# Reviewing a minibinder against an AMP-binding enzyme C-terminal domain

The starting design is a 72-residue, three-helix minibinder, and its target is an AMP-binding enzyme C-terminal domain-containing protein. All structures and outcomes here reflect a prediction model's view of the interface, not laboratory measurements.

Target sequence: MKVAGHRLGTYELESALVQHNTVAEAAVVGIPDEVKGEIPVAFVILRQGYQPNGELAKQLNDWVRERVGPIASLKNVYFVTQLPKTRSAKIMRRVVQAVAVGKPIGDVTTLEDEASVEEVKHAYTEFQKEVSR

Starting design: SREKRETLRLLKRMLARLAKEKKRAEKAGDKDRAEKIHADMPWLASLFAMLRYDRISPEDVRRMVREYEAAQ

Here is the predicted structure of the unmutated complex.
Amino acid sequence: MKVAGHRLGTYELESALVQHNTVAEAAVVGIPDEVKGEIPVAFVILRQGYQPNGELAKQLNDWVRERVGPIASLKNVYFVTQLPKTRSAKIMRRVVQAVAVGKPIGDVTTLEDEASVEEVKHAYTEFQKEVSR
Amino acid sequence: SREKRETLRLLKRMLARLAKEKKRAEKAGDKDRAEKIHADMPWLASLFAMLRYDRISPEDVRRMVREYEAAQ
């Protein structure tokens, strides 16, 4: 994806996130932004024993910026208990991105569990609903 | 359950209050306050989603909300 005219790989951001000792899994997707082109948003599954909080969300953002570089600030960090996956346990980032931008999720015949999509959707849409008011 | 519904309403009211406070901070030029609220709202919205889909107990959510408010 492109952020403020720079190419930024979602894989690099995800890789940095999973290096943090609190993170079990992460998906990073680009959201359209009028000024920057795209902005990165993260959906994070925490390891057992860790709970969501604002300090942790800030720590993860700082952690990513330190490892990837100053343009790598995450716009938002959401916490989820599951991510959309194929039956072979591969994260379906196409589905996460579609949910985050409000587009149809397309063909989901390979999706393991539809409930993972609903959790991601509600976390994102509840935030967007309140900030749009 | 009644407890679940009440806890979902608690989170919704909190998010609505935070959104209003964020707008007031932006209008007043208090960028630090606005940025803090912006950083807090996504993880609180995550709790709503987790609770709605029975991934977290209402009791745990209420504890986390109390801890958040006490830290303000």

The binder's second helix makes most of the contacts, lying across the target's N76–V80 strand, the helix bearing H122 and F127, and the loop around P52. Its first helix reaches target E130 and R133, and its third touches Q51. Each mutant is compared with the parent sequence, the best design so far. Mutated positions always belong to the binder.

## M to L at position 41, S to D at position 46

M41 rests against target F127 and V131, while S46 hydrogen-bonds to the backbone of target F79. If the binder undergoes both mutations, the complex is predicted to form far less readily. No reliable pose emerges. Aspartate may fit poorly because it brings a charge and cannot donate a hydrogen bond, but either mutation could be responsible.

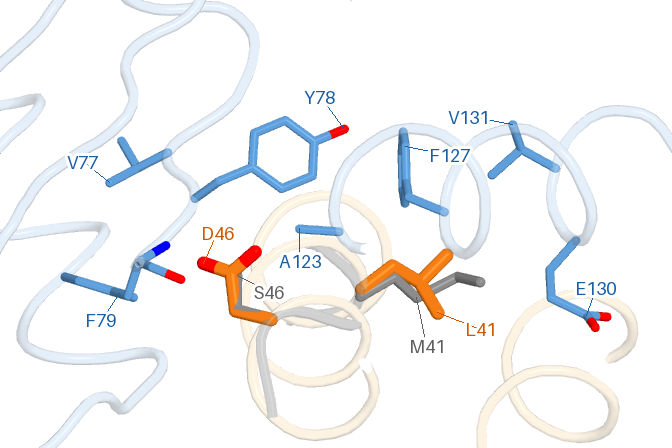
S46D and M41L overlaid on the parent's pose near target F79, F127 and V131, with old side chains gray, new ones orange and target residues blue. Each close-up shows one of several predicted models, with close polar atoms joined by dashes; the text follows the consensus of the predictions, so the two can differ.

## L to F at position 15

L15, in the first helix, leans on target E130. With phenylalanine here, the predicted outcome for binding is a steep decline. The model finds no convincing placement, perhaps because a rigid ring fits this spot less well than leucine.

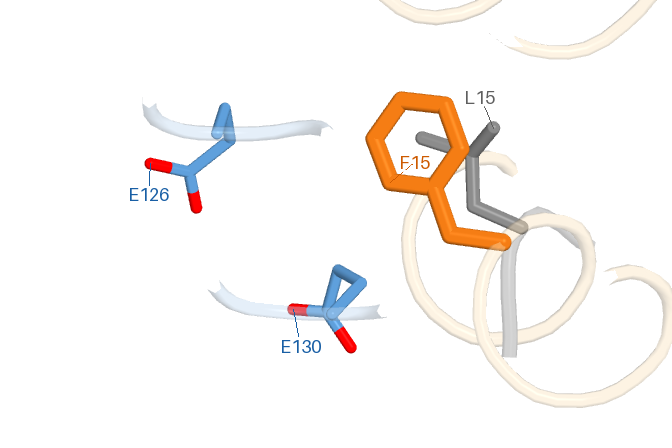
L15F with target E126 and E130.

## S to F at position 46, M to R at position 64

S46 bonds to the target's strand at F79, and M64, in the third helix, touches target Q51. Incorporating both mutations is expected to reduce affinity sharply. The pose becomes uncertain. Phenylalanine, like aspartate, removes the serine hydroxyl, a plausible cause, although R64 may contribute.

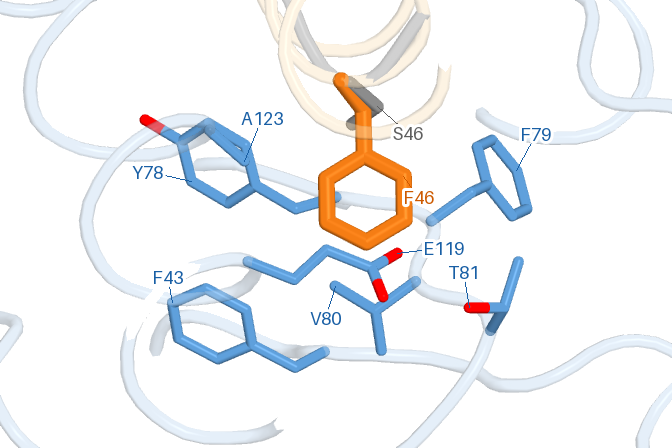
S46F overlaid on the parent's pose near target Y78, F79 and V80.

## A to K at position 19, R to S at position 55

A19 contacts target E130, and R55, in a loop, lies against target T81. With these mutations, the modelled complex forms much less readily. S55 hydrogen-bonds to target T81 and E119, but K19 approaches the target's positively charged R133, and binder L47 leaves P52. Repulsion may outweigh the new bonds, though the mutations are not tested separately.

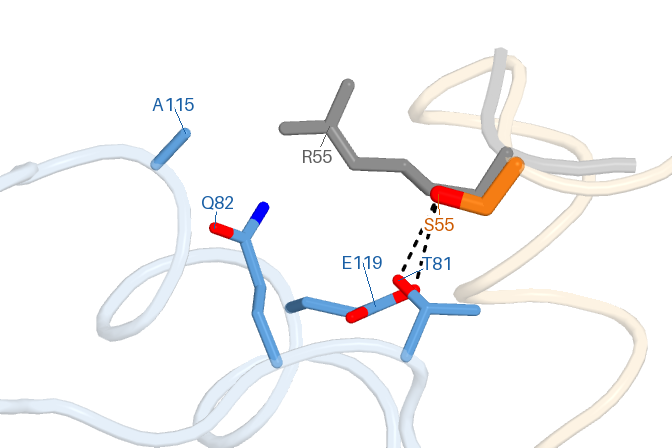
R55S with target T81, Q82 and E119.

## A to S at position 45

A45, midway along the second helix, sits against target E126 and F127. The computed outcome of this mutation is an improvement in binding. S45 keeps the F127 contact and hydrogen-bonds to the target backbone at A123 and F127, while binder L15 loses E130. The hydroxyl probably adds anchoring with little extra bulk. This mutant becomes the parent sequence.

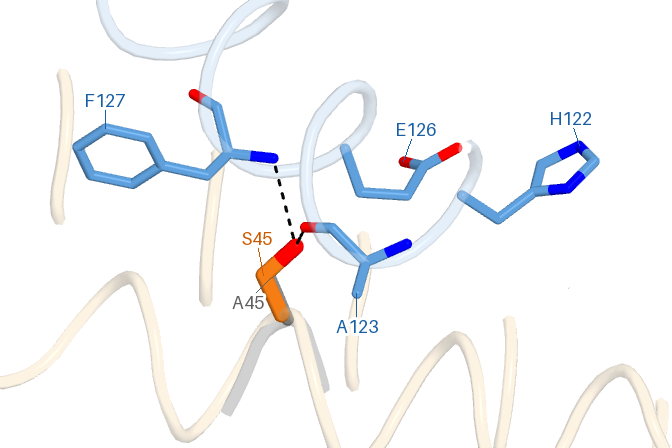
A45S with target H122, A123, E126 and F127.

## A to G at position 19

A19 still rests on target E130. Incorporating glycine is predicted to leave affinity about the same. G19 only grazes E130, which binder M41 now contacts, so the alanine methyl seems dispensable. The parent keeps A19.

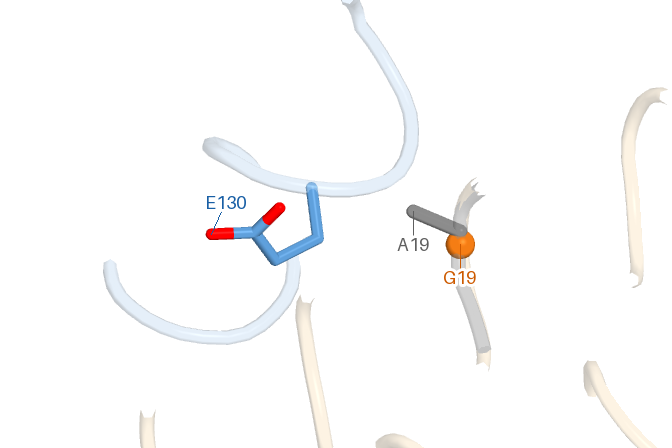
A19G with target E130.

## A to L at position 16, K to R at position 23

A16 just brushes target E130, and K23 hydrogen-bonds to the backbone of target R133. If the binder takes both mutations, the complex is expected to form less readily. R23 retains that bond and binder L15, L16 and M41 all meet E130, but H38 loses target F127. Contact around the glutamate may be a poor trade for contact with the ring.

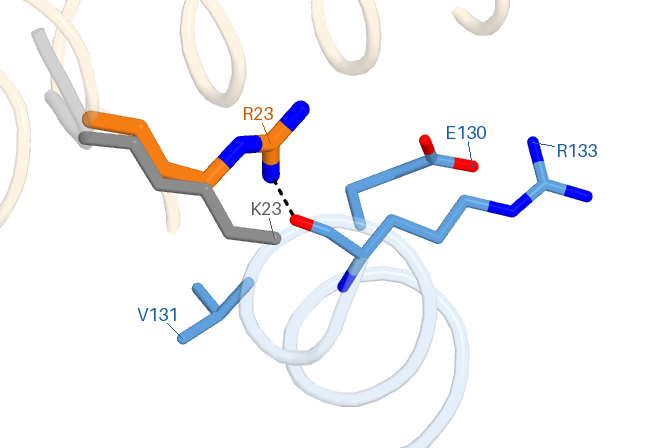
K23R with target E130, V131 and R133.

## E to R at position 21, A to G at position 49

E21 has no lasting contact with the target, while A49 sits against target E119, H122 and A123. The predicted result of the pair is improved binding. R21 also makes no steady contact, and G49 scarcely meets its neighbours. Binder L15 regains E130 and M41 loses V131. These contacts do not explain the gain, and neither mutation can be credited alone. Both enter the parent sequence.

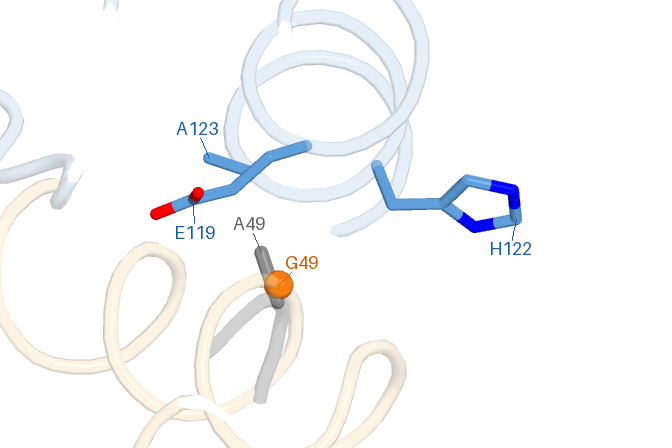
A49G with target E119, H122 and A123.

## L to Q at position 15

L15 again lies against target E130. Incorporating glutamine is predicted to reduce affinity greatly. No dependable pose remains. Since both an amide and an aromatic ring fare badly, leucine's combination of shape and hydrophobicity probably matters.

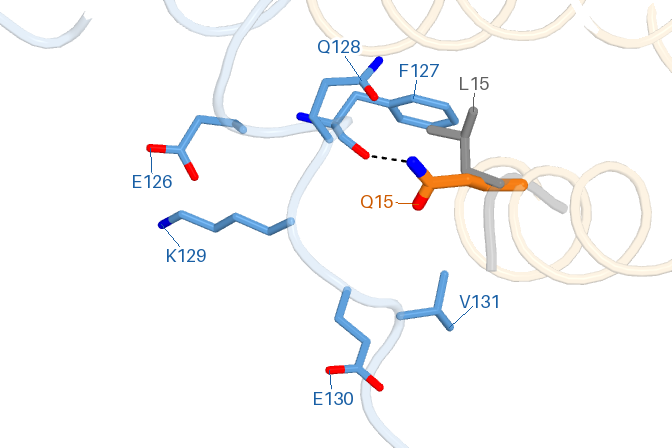
L15Q with target E126, F127, E130 and V131.

## H to N at position 38, P to S at position 42

H38 hydrogen-bonds to target N76 and touches K75 and F127, while P42 rests on target N76, Y78 and F127. With both mutations, the modelled complex forms more readily. N38 keeps N76 and F127 and adds a bond to the K75 backbone, while S42 bonds to N76 and stays against Y78.

Elsewhere, binder W43 bonds to the P52 backbone, R55 bonds to T81 and A39 meets G54, although the L15–E130, W43–F79 and L47–P52 binder–target contacts disappear. Small polar groups seem to suit this strand, and removing proline may relax the helix. The pair is carried forward, with individual contributions unresolved.

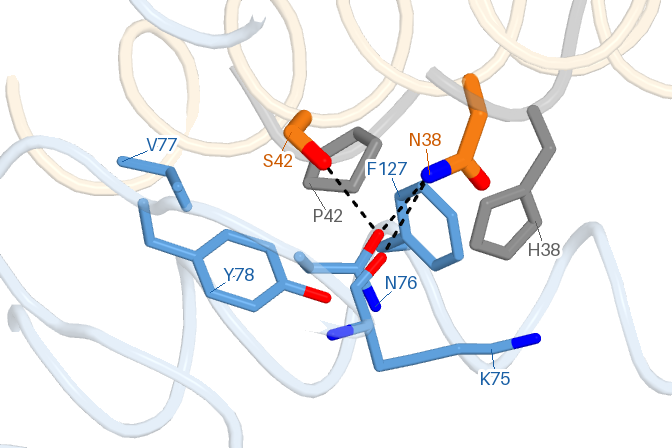
H38N and P42S with target K75, N76, Y78 and F127.

## A to W at position 39, W to Q at position 43

A39 touches target G54 and K58, and W43 covers target P52, N53 and G54 while bonding to the P52 backbone. The computed outcome is a large decline in binding. The binder has no well-defined pose. Losing the broad ring at 43, crowding at 39, or both could account for this.

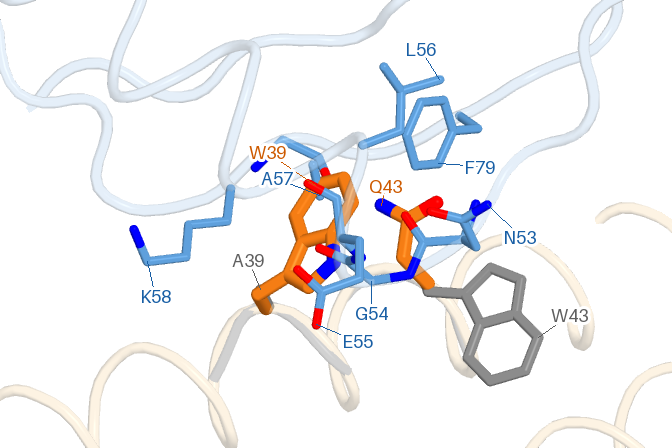
A39W and W43Q overlaid on the parent's pose near target N53, G54, K58 and F79.

## L to N at position 15

In the current parent, L15 contacts target E126. Incorporating asparagine is expected to reduce affinity. N15 meets target F127, and binder K12 forms a salt bridge with E130. However, binder A19 loses E130, and the bonds from K23 to R133 and N38 to N76 vanish. The first helix appears to shift, suggesting that leucine helps position it.

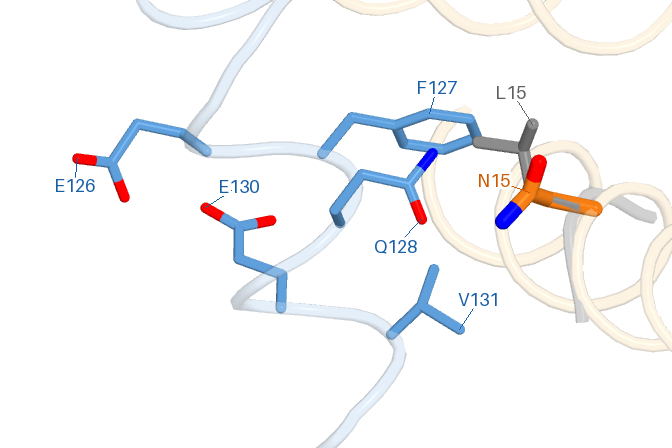
L15N with target E126, F127 and E130.

## D to G at position 40, R to L at position 52

D40 lightly touches target G54, and R52 makes similarly faint contact with target H122. If both are replaced, the complex is predicted to form far less readily. No credible pose is found, which such marginal contacts do not explain. Glycine may weaken the second helix, but that is conjecture.

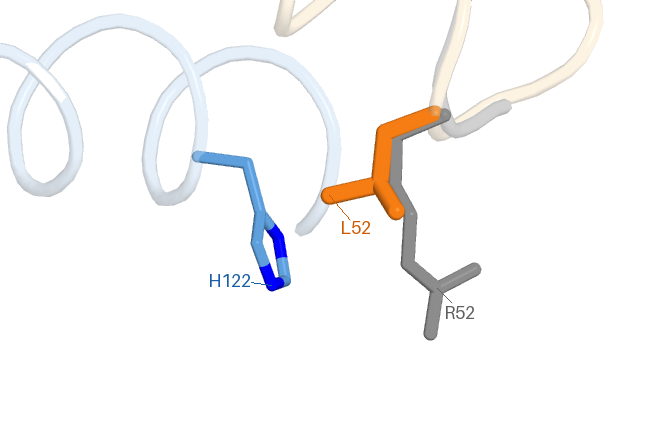
R52L overlaid on the parent's pose beside target H122.

## L to F at position 15, F to W at position 48

L15 contacts target E126, and F48 lies against target H122 and E126. For this mutant, the predicted outcome is a decline in binding. F15 reaches target F127 and V131, and W48 meets H122, F127 and E130. As with N15, binder A19 loses E130 and K23 loses R133, and here N38 also leaves F127. Replacing leucine may again displace the first helix, leaving tryptophan's effect unclear.

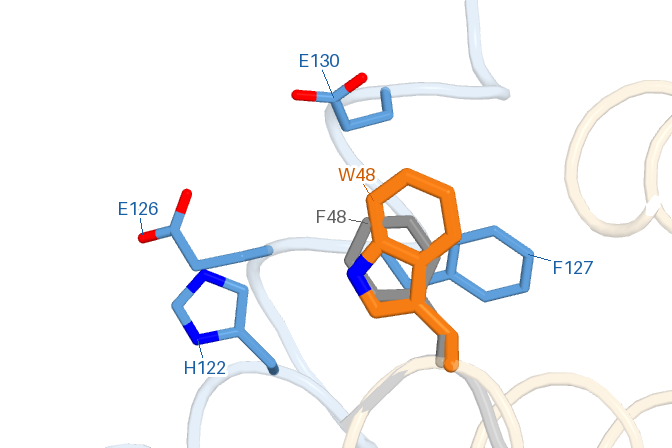
F48W with target H122, E126, F127 and E130.

## D to L at position 40

D40 sits at the fringe of the interface near target G54. Incorporating leucine reduces the computed affinity. L40 also barely reaches G54. Binder K36 gains K58, but A39 loses G54, Y53 loses E119, and R55 loses its bond to T81. Both mutants lacking D40 fare worse, hinting at an indirect role that its own contacts do not reveal.

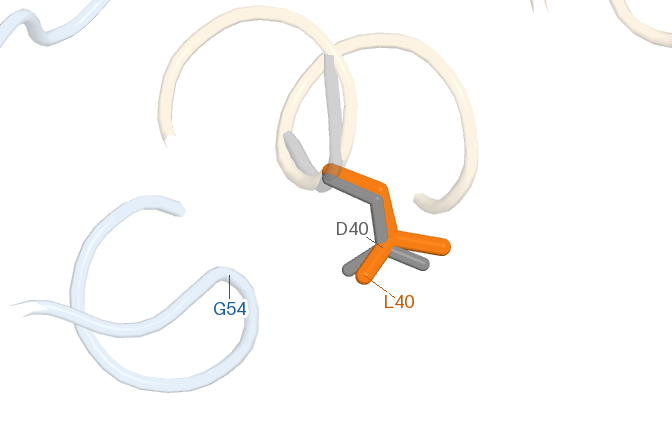
D40L with target G54.

## F to L at position 48

F48 rests on target H122 and E126. With leucine, the complex is predicted to form about as readily. L48 keeps E126 but not H122, and binder L15 picks up E130, so an aromatic ring seems unnecessary here. The parent keeps F48.

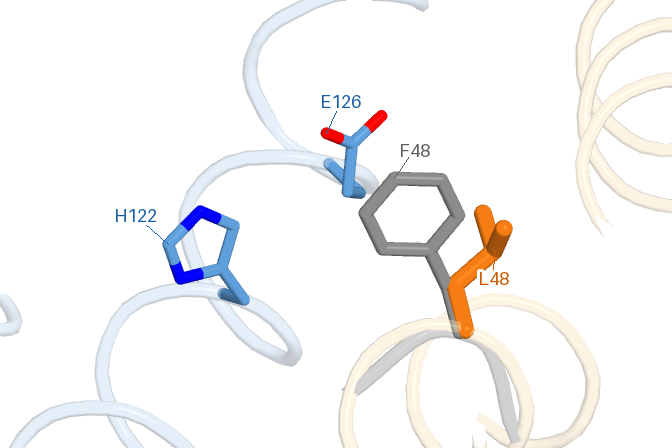
F48L with target H122 and E126.

## The resulting design and what the target favors

The best design carries E to R at position 21, H to N at 38, P to S at 42, A to S at 45 and A to G at 49. It is predicted to bind far better than the starting design, with a confidently modelled interface.

Final sequence: SREKRETLRLLKRMLARLAKRKKRAEKAGDKDRAEKINADMSWLSSLFGMLRYDRISPEDVRRMVREYEAAQ

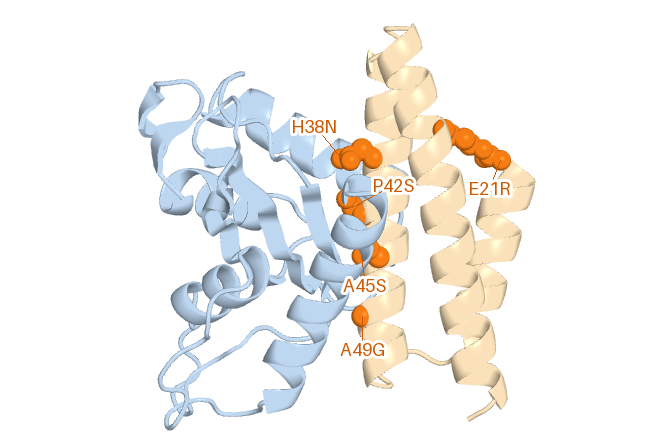
The final complex, with the target pale blue, the binder pale orange and side chains that differ from the start as orange spheres.

The predictions favor small hydrogen-bonding side chains along the binder's second helix. N38, S42 and S46 engage the target at K75, N76 and F79, while S45 bonds to the backbone at A123 and F127. Only S45 shows its benefit in isolation.

Larger binder residues surround these: M41 on target F127, W43 over P52–G54, M50 on F79–T81, Y53 bonding to E118 and H122, and R55 bonding to T81. Position 15 favors leucine over every alternative tried, and position 40 favors its aspartate. Position 48 accepts phenylalanine or leucine, and position 19 alanine or glycine.

The predictions argue against aromatic or amide side chains at 15. With less certainty, because these mutations come in pairs, they also discourage bulk or charge at 46, a positive charge at 19 near target R133, bulk at 39, and loss of W43.